The target was a DUF3828 domain-containing protein from Gammaproteobacteria, possibly one domain of a longer chain. Its binding site combined a helical stretch running into a loop with residues near the end of the chain, and against it lay a 63-residue minibinder with two helices.

The target sequence: MKIILLFLAALASFTVHAQPPSQTVEQTVRHIYQNYKSDATAPYFGETGERAITSARIQQALILNDNLTLPGNIGWLDYDPVCDCQDFGDLVLESVAITQTDADHADAAVRFRIFQDDKEKTSQTLKMVAENGRWVIDDIVSNLAASYKRLIARMKKRWPL

The starting binder: SDEERRRRREILLRMAAIVFAQIKAVKARVIRNEVYGDDTEPDVKLYYRLVRIFLSLLDLAEE

The predicted pose of the binder on its target:
Amino acid sequence: MKIILLFLAALASFTVHAQPPSQTVEQTVRHIYQNYKSDATAPYFGETGERAITSARIQQALILNDNLTLPGNIGWLDYDPVCDCQDFGDLVLESVAITQTDADHADAAVRFRIFQDDKEKTSQTLKMVAENGRWVIDDIVSNLAASYKRLIARMKKRWPL
Amino acid sequence: SDEERRRRREILLRMAAIVFAQIKAVKARVIRNEVYGDDTEPDVKLYYRLVRIFLSLLDLAEE
């Protein structure tokens, strides 16, 4: 009886609390960039729902932008911020450097070439968070935050009270 | 007071959610009218007015 109750309590604690991610943050980041190839079928940055690669906060911003933009108008982003590009070849991930700040937060410094024959590397930092047992993108430092802030500020200015 | 500020913020966000639902409905009507070649101008104007109100409610809720 006591051993069974301790076992069930341990299972309940594990299943009630936010589950730890099944992959490391590095594995997740490498997997995201592997999808920037011609034969990939993985979710894109704009994907929402269970297959999304972004945090709940970013998904809320994507839903907001979609509804606040009429068809034919440019919204929040006109490019893919994961690759910092509008088009790609077979993207080559050159390096990933992880700085994990706690169990649920990490910075991923990435360097990559958008096309195999590019001589210049693209560098950026992904702000990663653990949500619902997965590492997801919560921000891309400066670019995404600046673009989102700029969009909201422009909307507020354009339509004052 | 903190309680008054929190209560005001809650009210403003509830109002914003109502306006957001209206934005979605009006946008769907604009798209439908475009598809059928109907006049979209009244609903486009209403859409931008609702967007203006929504953003103002969010701004007020931050205060």

On the target, L64, L68, L70 and P71 offered a greasy surface, edged by backbone groups from D66 to T69, with K156 and W159 nearby. All structures and binding effects here were computed, and none was tested by experiment.

Each variant was compared with the parent sequence, meaning the best design up to that point. Edited positions always belong to the binder, and the residues they touch to the target.

We begin with L55Y, in the second helix, where leucine only grazed L68 and K156. Against the target, this form was predicted to perform worse than the parent sequence. It had no reliable placement, so perhaps the larger ring was hard to accommodate in these particular surroundings.

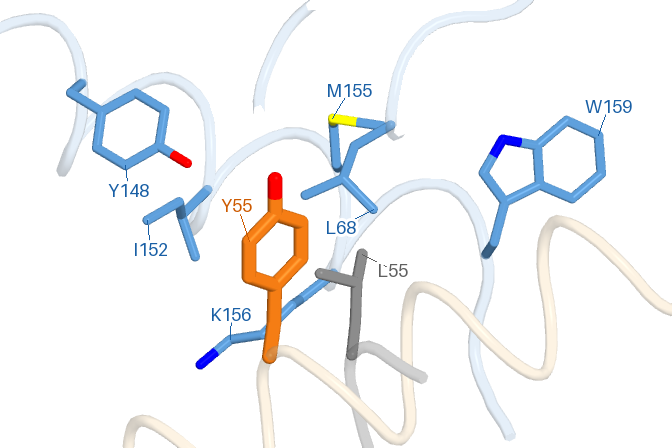
L55Y near target L68, I152 and K156, with the old side chain gray, the new one orange and the target's residues blue. Only one of the repeated predictions is pictured each time, with dashes for its possible hydrogen bonds; the text counts only contacts that most of the models share.

L55E put an acid in place of that same lightly engaged leucine. Predicted affinity decreased. The binding geometry was uncertain, but a charge beside the nonpolar L68 may have cost more than K156 could repay.

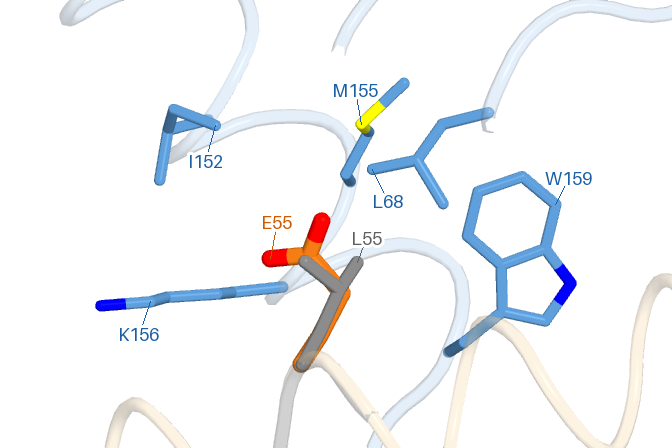
L55E laid onto the parent's pose, near target L68 and K156.

Over in the first helix, F20H replaced a ring that rested on L64 and N67. In silico, affinity declined relative to the parent sequence. No dependable pose emerged; histidine was plausibly too polar a cover for L64.

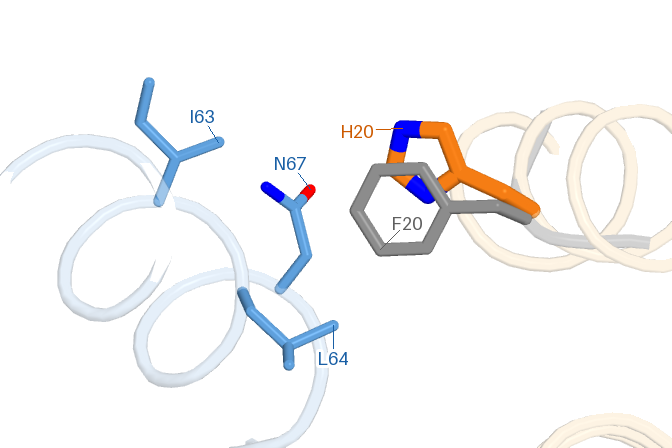
F20H laid onto the parent's pose, near target L64 and N67.

Y48F/E62N changed two second-helix residues. The tyrosine had packed against L70 and W159 and hydrogen-bonded to N73, while the glutamate formed a salt bridge with K156. This variant was dropped, with weaker predicted binding. Its pose was unresolved, and losing either the hydroxyl or the charge could have been responsible.

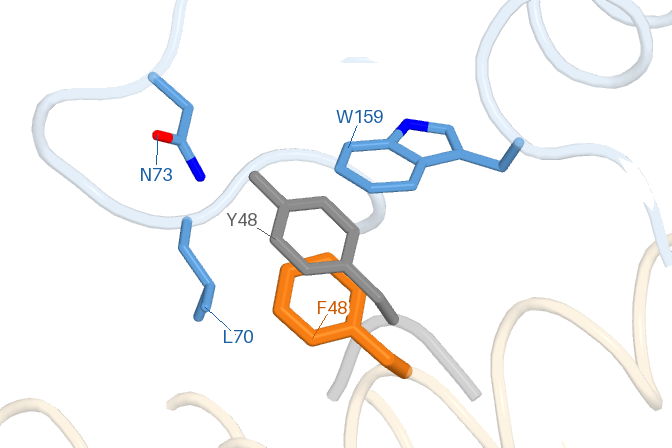
Y48F beside target L70, N73 and W159.

V51W/F54K altered a valine touching L68 and a phenylalanine covering L64 and L68. What the pair did to modeled binding was weaken it. The model could not settle on a placement. Added bulk and a charge on a greasy patch were both suspects, and the two could not be separated.

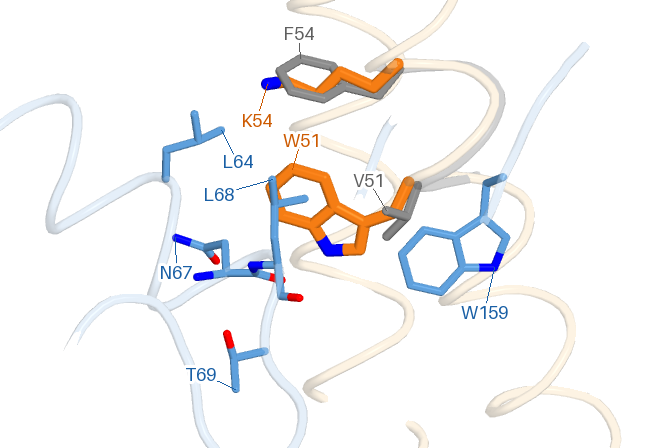
V51W/F54K laid onto the parent's pose, near target L64 and L68.

G37L took us to the loop between the helices, where glycine had no consistent partner. This form was predicted to perform better, and it became the parent sequence. The leucine merely brushed P71, but the whole binder shifted. Binder D39 gained a salt bridge with target R158, and binder R52 a hydrogen bond to the target's W159 backbone, while binder V44 left target L70. The benefit was probably indirect, since replacing a flexible glycine can reshape a loop.

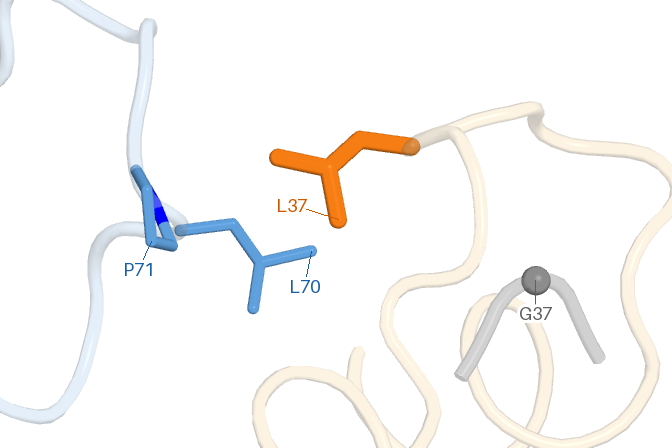
G37L near target L70 and P71, with the old binder laid onto the new pose.

K24H exchanged a first-helix lysine that lay against N67. Computed affinity decreased. The histidine did make a hydrogen bond to N67, so the contacts offered no clear explanation. A new hydrogen bond was no guarantee of improvement.

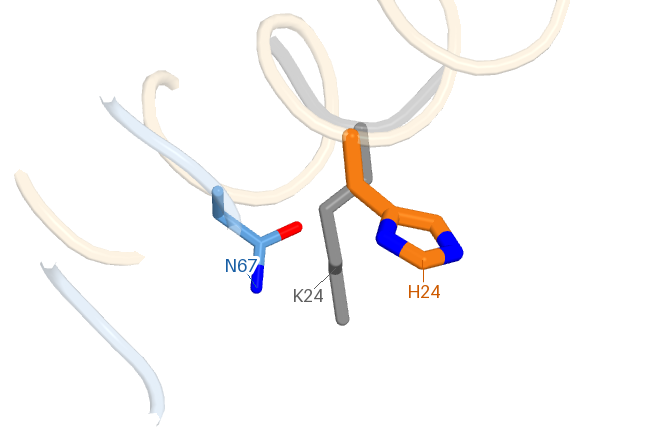
K24H beside target N67.

Y47H addressed a second-helix tyrosine that packed on L68 and L70 and hydrogen-bonded to the backbone of N67, L68 and T69. In silico, affinity was on par with the parent sequence, which stayed. Histidine kept the packing and only the N67 bond, and binder V44 regained target L70. The full set of backbone bonds seemed dispensable.

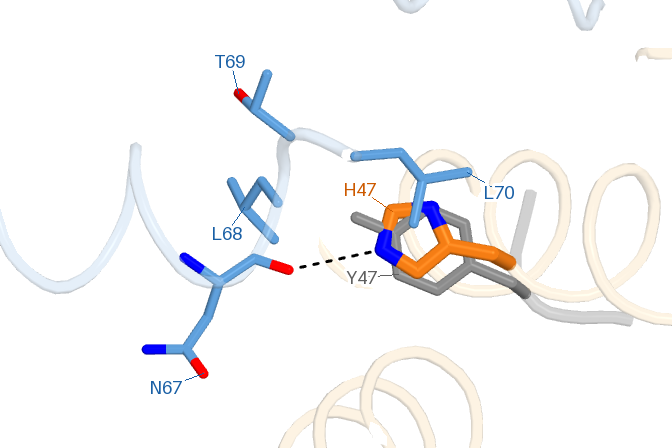
Y47H beside target N67, L68, T69 and L70.

F54P replaced a ring that by now touched F7 as well as L64 and L68. This one was a drop, predicted to bind far worse, and its position on the target was uncertain. Proline both removes the aromatic surface and interrupts helical hydrogen bonding, and either could have hurt.

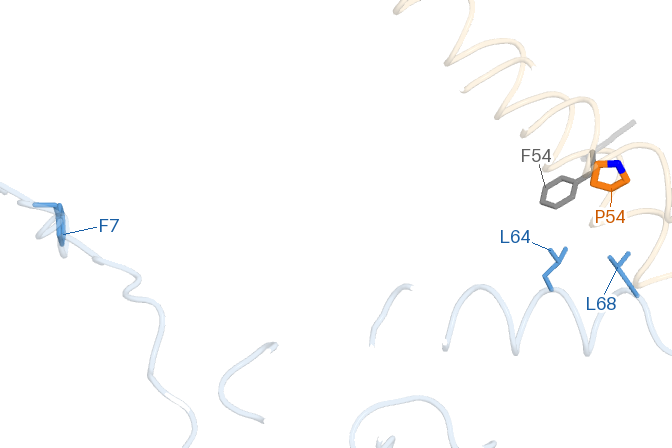
F54P near target F7, L64 and L68.

F54Q/E62K changed that same ring and reversed the charge of a glutamate now resting on I3. Together the edits greatly weakened predicted binding and left no trustworthy pose. Neither was isolated, though every variant lacking F54 had fared poorly, consistent with a need for nonpolar cover there.

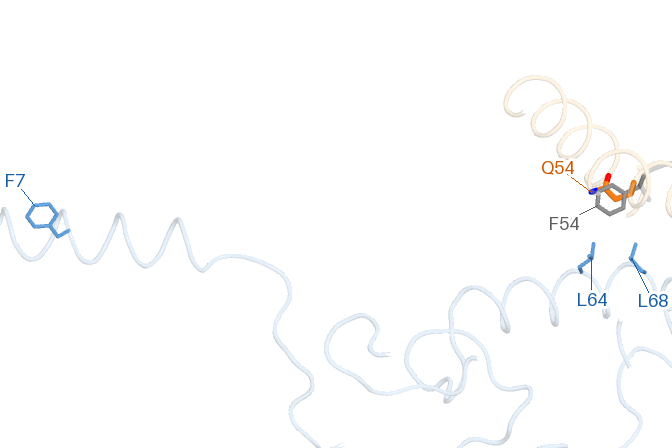
F54Q near target F7, L64 and L68.

I31V trimmed a first-helix isoleucine in contact with P71. Against the target, this form was expected to perform about as well as the parent sequence, and it was not adopted. Valine still reached P71, so the extra carbon apparently mattered little.

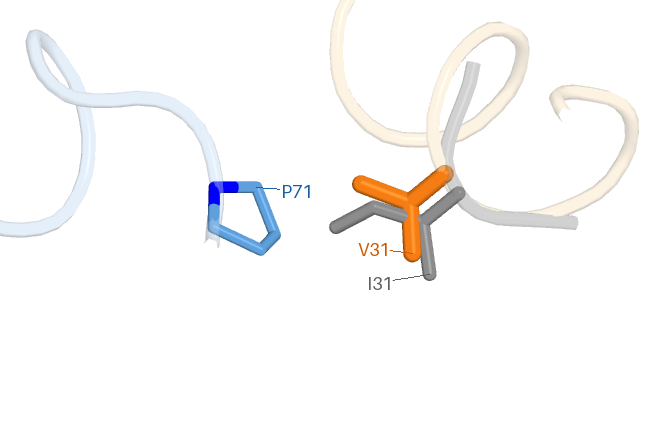
I31V beside target P71.

Y47F removed the hydroxyl from the tyrosine that lay on L68 and L70 and bonded to the nearby backbone. Predicted affinity increased, giving a new parent sequence. Phenylalanine made no hydrogen bonds but packed against L68, T69 and L70. Binder Y36 also gained target L70, while binder K27 lost its packing on target N67. Taken with the histidine result, this suggested that ring packing mattered most. A buried hydroxyl must shed its water, and its new bonds may not repay that cost.

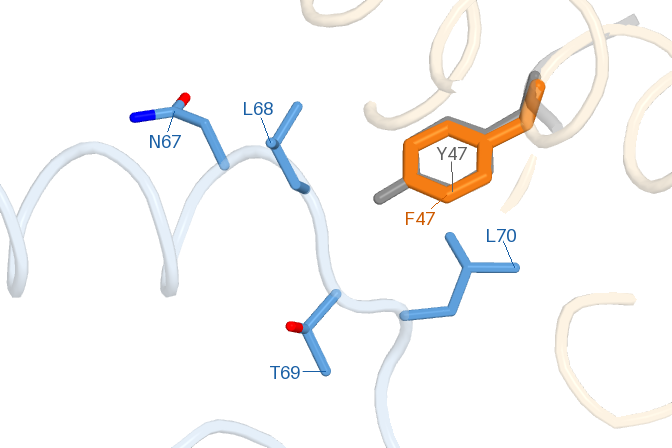
Y47F beside target N67, L68, T69 and L70.

Next door, Y48V shortened the tyrosine that spanned L70 and W159 and bonded to N73. In silico, affinity declined. Valine retained only W159, and the pose moved, with binder L37 reaching target L70 as binder Y36 lost both L70 and P71. A small side chain probably could not bridge these parts of the site.

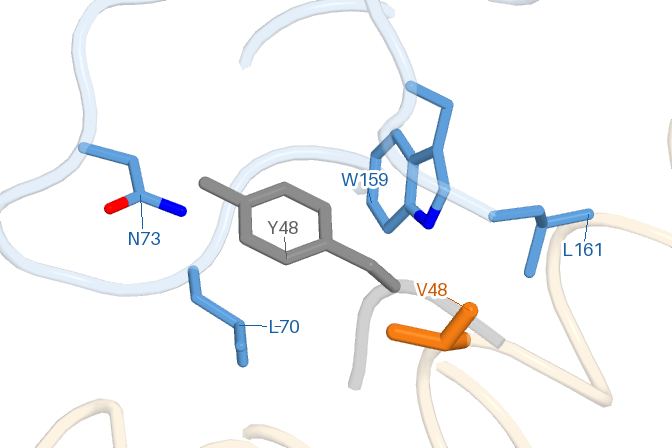
Y48V near target L70, N73 and W159.

R52H replaced a second-helix arginine that lay along K156, W159 and L161 and bonded to the W159 backbone. The prediction was no gain, no loss, and the parent sequence stood. Histidine bonded to the backbone of K156 and W159 and packed on K156, P160 and L161, while binder D39 gained target W159. Arginine's length and charge appeared unnecessary.

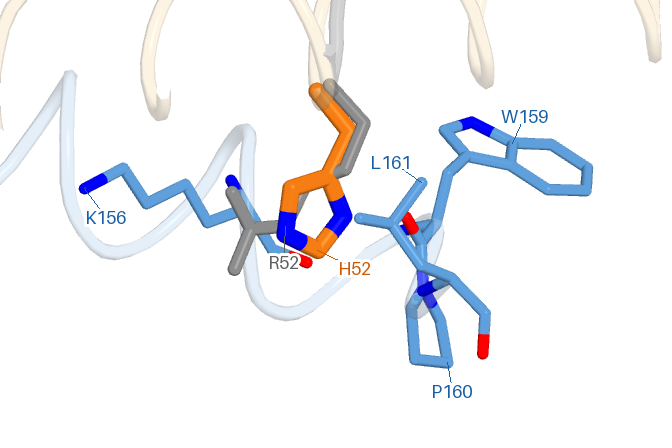
R52H beside target K156, W159, P160 and L161.

R52V/L55Y changed that arginine together with the leucine, which now contacted I152, M155 and K156. What the pair did to predicted binding was strengthen it, and both edits were carried forward. Valine packed on M155, K156 and L161, and tyrosine reached I4, L68, Y148 and I152. Binder D39 and K45 also gained target W159, and binder Y48 gained target M155.

Remember that L55Y alone had scored poorly in the starting binder. The shifted pose, the smaller neighbor at 52, or both may have made room for the ring, but this variant could not apportion the credit.

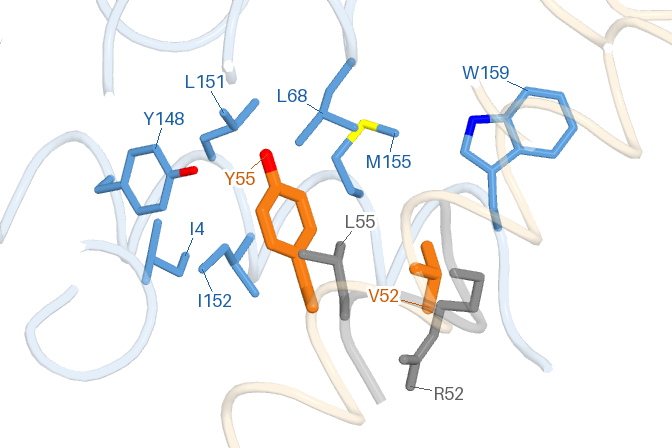
R52V/L55Y near target I4, L68, Y148, I152 and M155.

F20L/Q22M returned us to the first helix, where phenylalanine covered L64, N67 and L68 and glutamine had no regular partner. This form was predicted to perform on a par with the parent sequence and was set aside. Leucine held only L64, and methionine found no steady contact. Binder K24 and L37 picked up target N67 and P71, respectively, while binder K27, V30 and Y36 lost their packing on target L70. Given the earlier histidine result, nonpolar character at 20 may have mattered more than a ring.

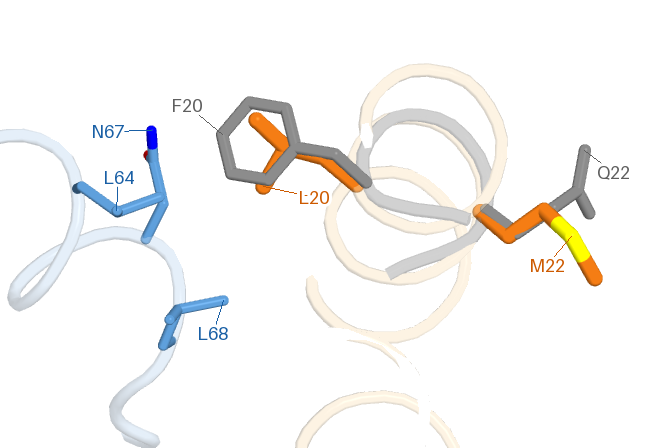
F20L/Q22M near target L64, N67 and L68.

Y55L restored leucine in place of the tyrosine touching I4, L68, Y148 and I152. Computed affinity decreased. Leucine kept Y148 and I152 but missed I4 and L68, and binder L13 lost target F7. This isolated a contribution from tyrosine in the current background, probably through its longer reach.

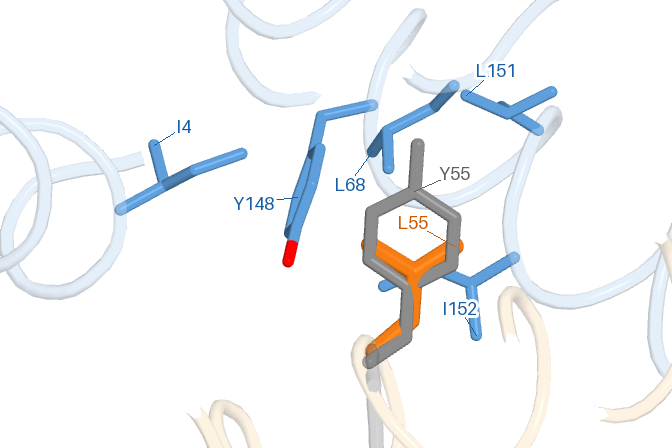
Y55L near target I4, L68, Y148 and I152.

A17E put an acid where a first-helix alanine touched F7. In silico, affinity was on par with the parent sequence, so the edit was not kept. Glutamate made no lasting contact, suggesting that the alanine's packing contributed little.

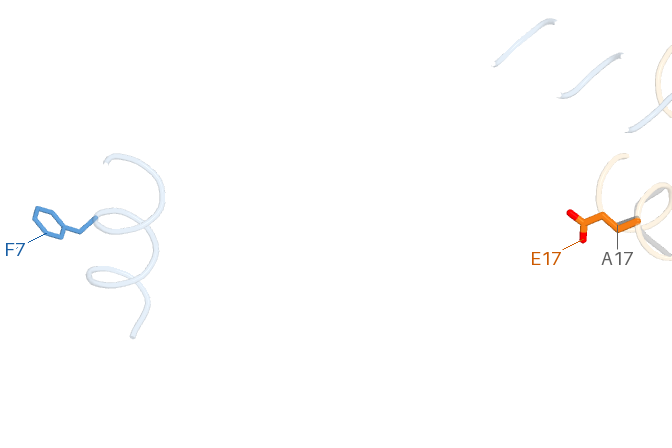
A17E near target F7.

The best design overall therefore carried G37L/Y47F/R52V/L55Y. It was predicted to bind far better than the starting binder, with a confidently modeled interface.

Its sequence: SDEERRRRREILLRMAAIVFAQIKAVKARVIRNEVYLDDTEPDVKLFYRLVVIFYSLLDLAEE

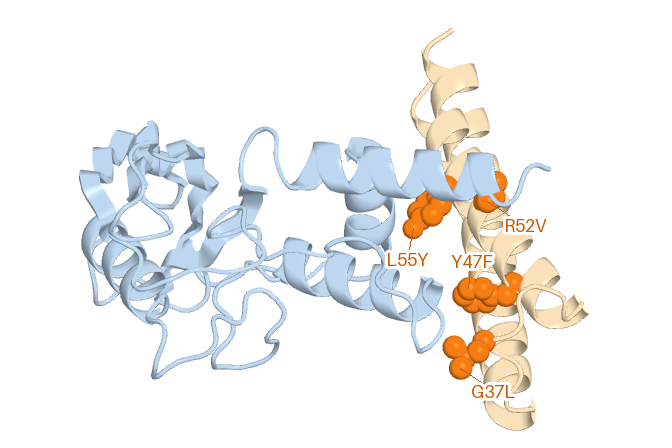
The final complex, with the target pale blue, the binder pale orange and the side chains that differ from the start as orange spheres.

So what did this target want? The predictions favored broad nonpolar coverage of its L64, L68 and L70, extending to I4, F7, Y148 and I152. On the binder, that meant phenylalanine at 47 and 54, a nonpolar side chain at 20, and tyrosine at 48 to link target L70, N73 and W159. Tyrosine at 55 was favored in the design that also had valine at 52 and leucine in the loop at 37. The best design also retained salt bridges from binder D39 and D59 to target R158 and K156, though neither was edited. Binder positions 17, 31 and 52 tolerated some change.

The predictions argued against proline at 54, shrinking 48 to valine, histidine at 20 or 24, and variants that put charged or polar side chains at 54 or an acid at 55. They favored well-fitted packing over extra hydrogen bonds, with each side chain judged alongside its neighbors and in the current pose.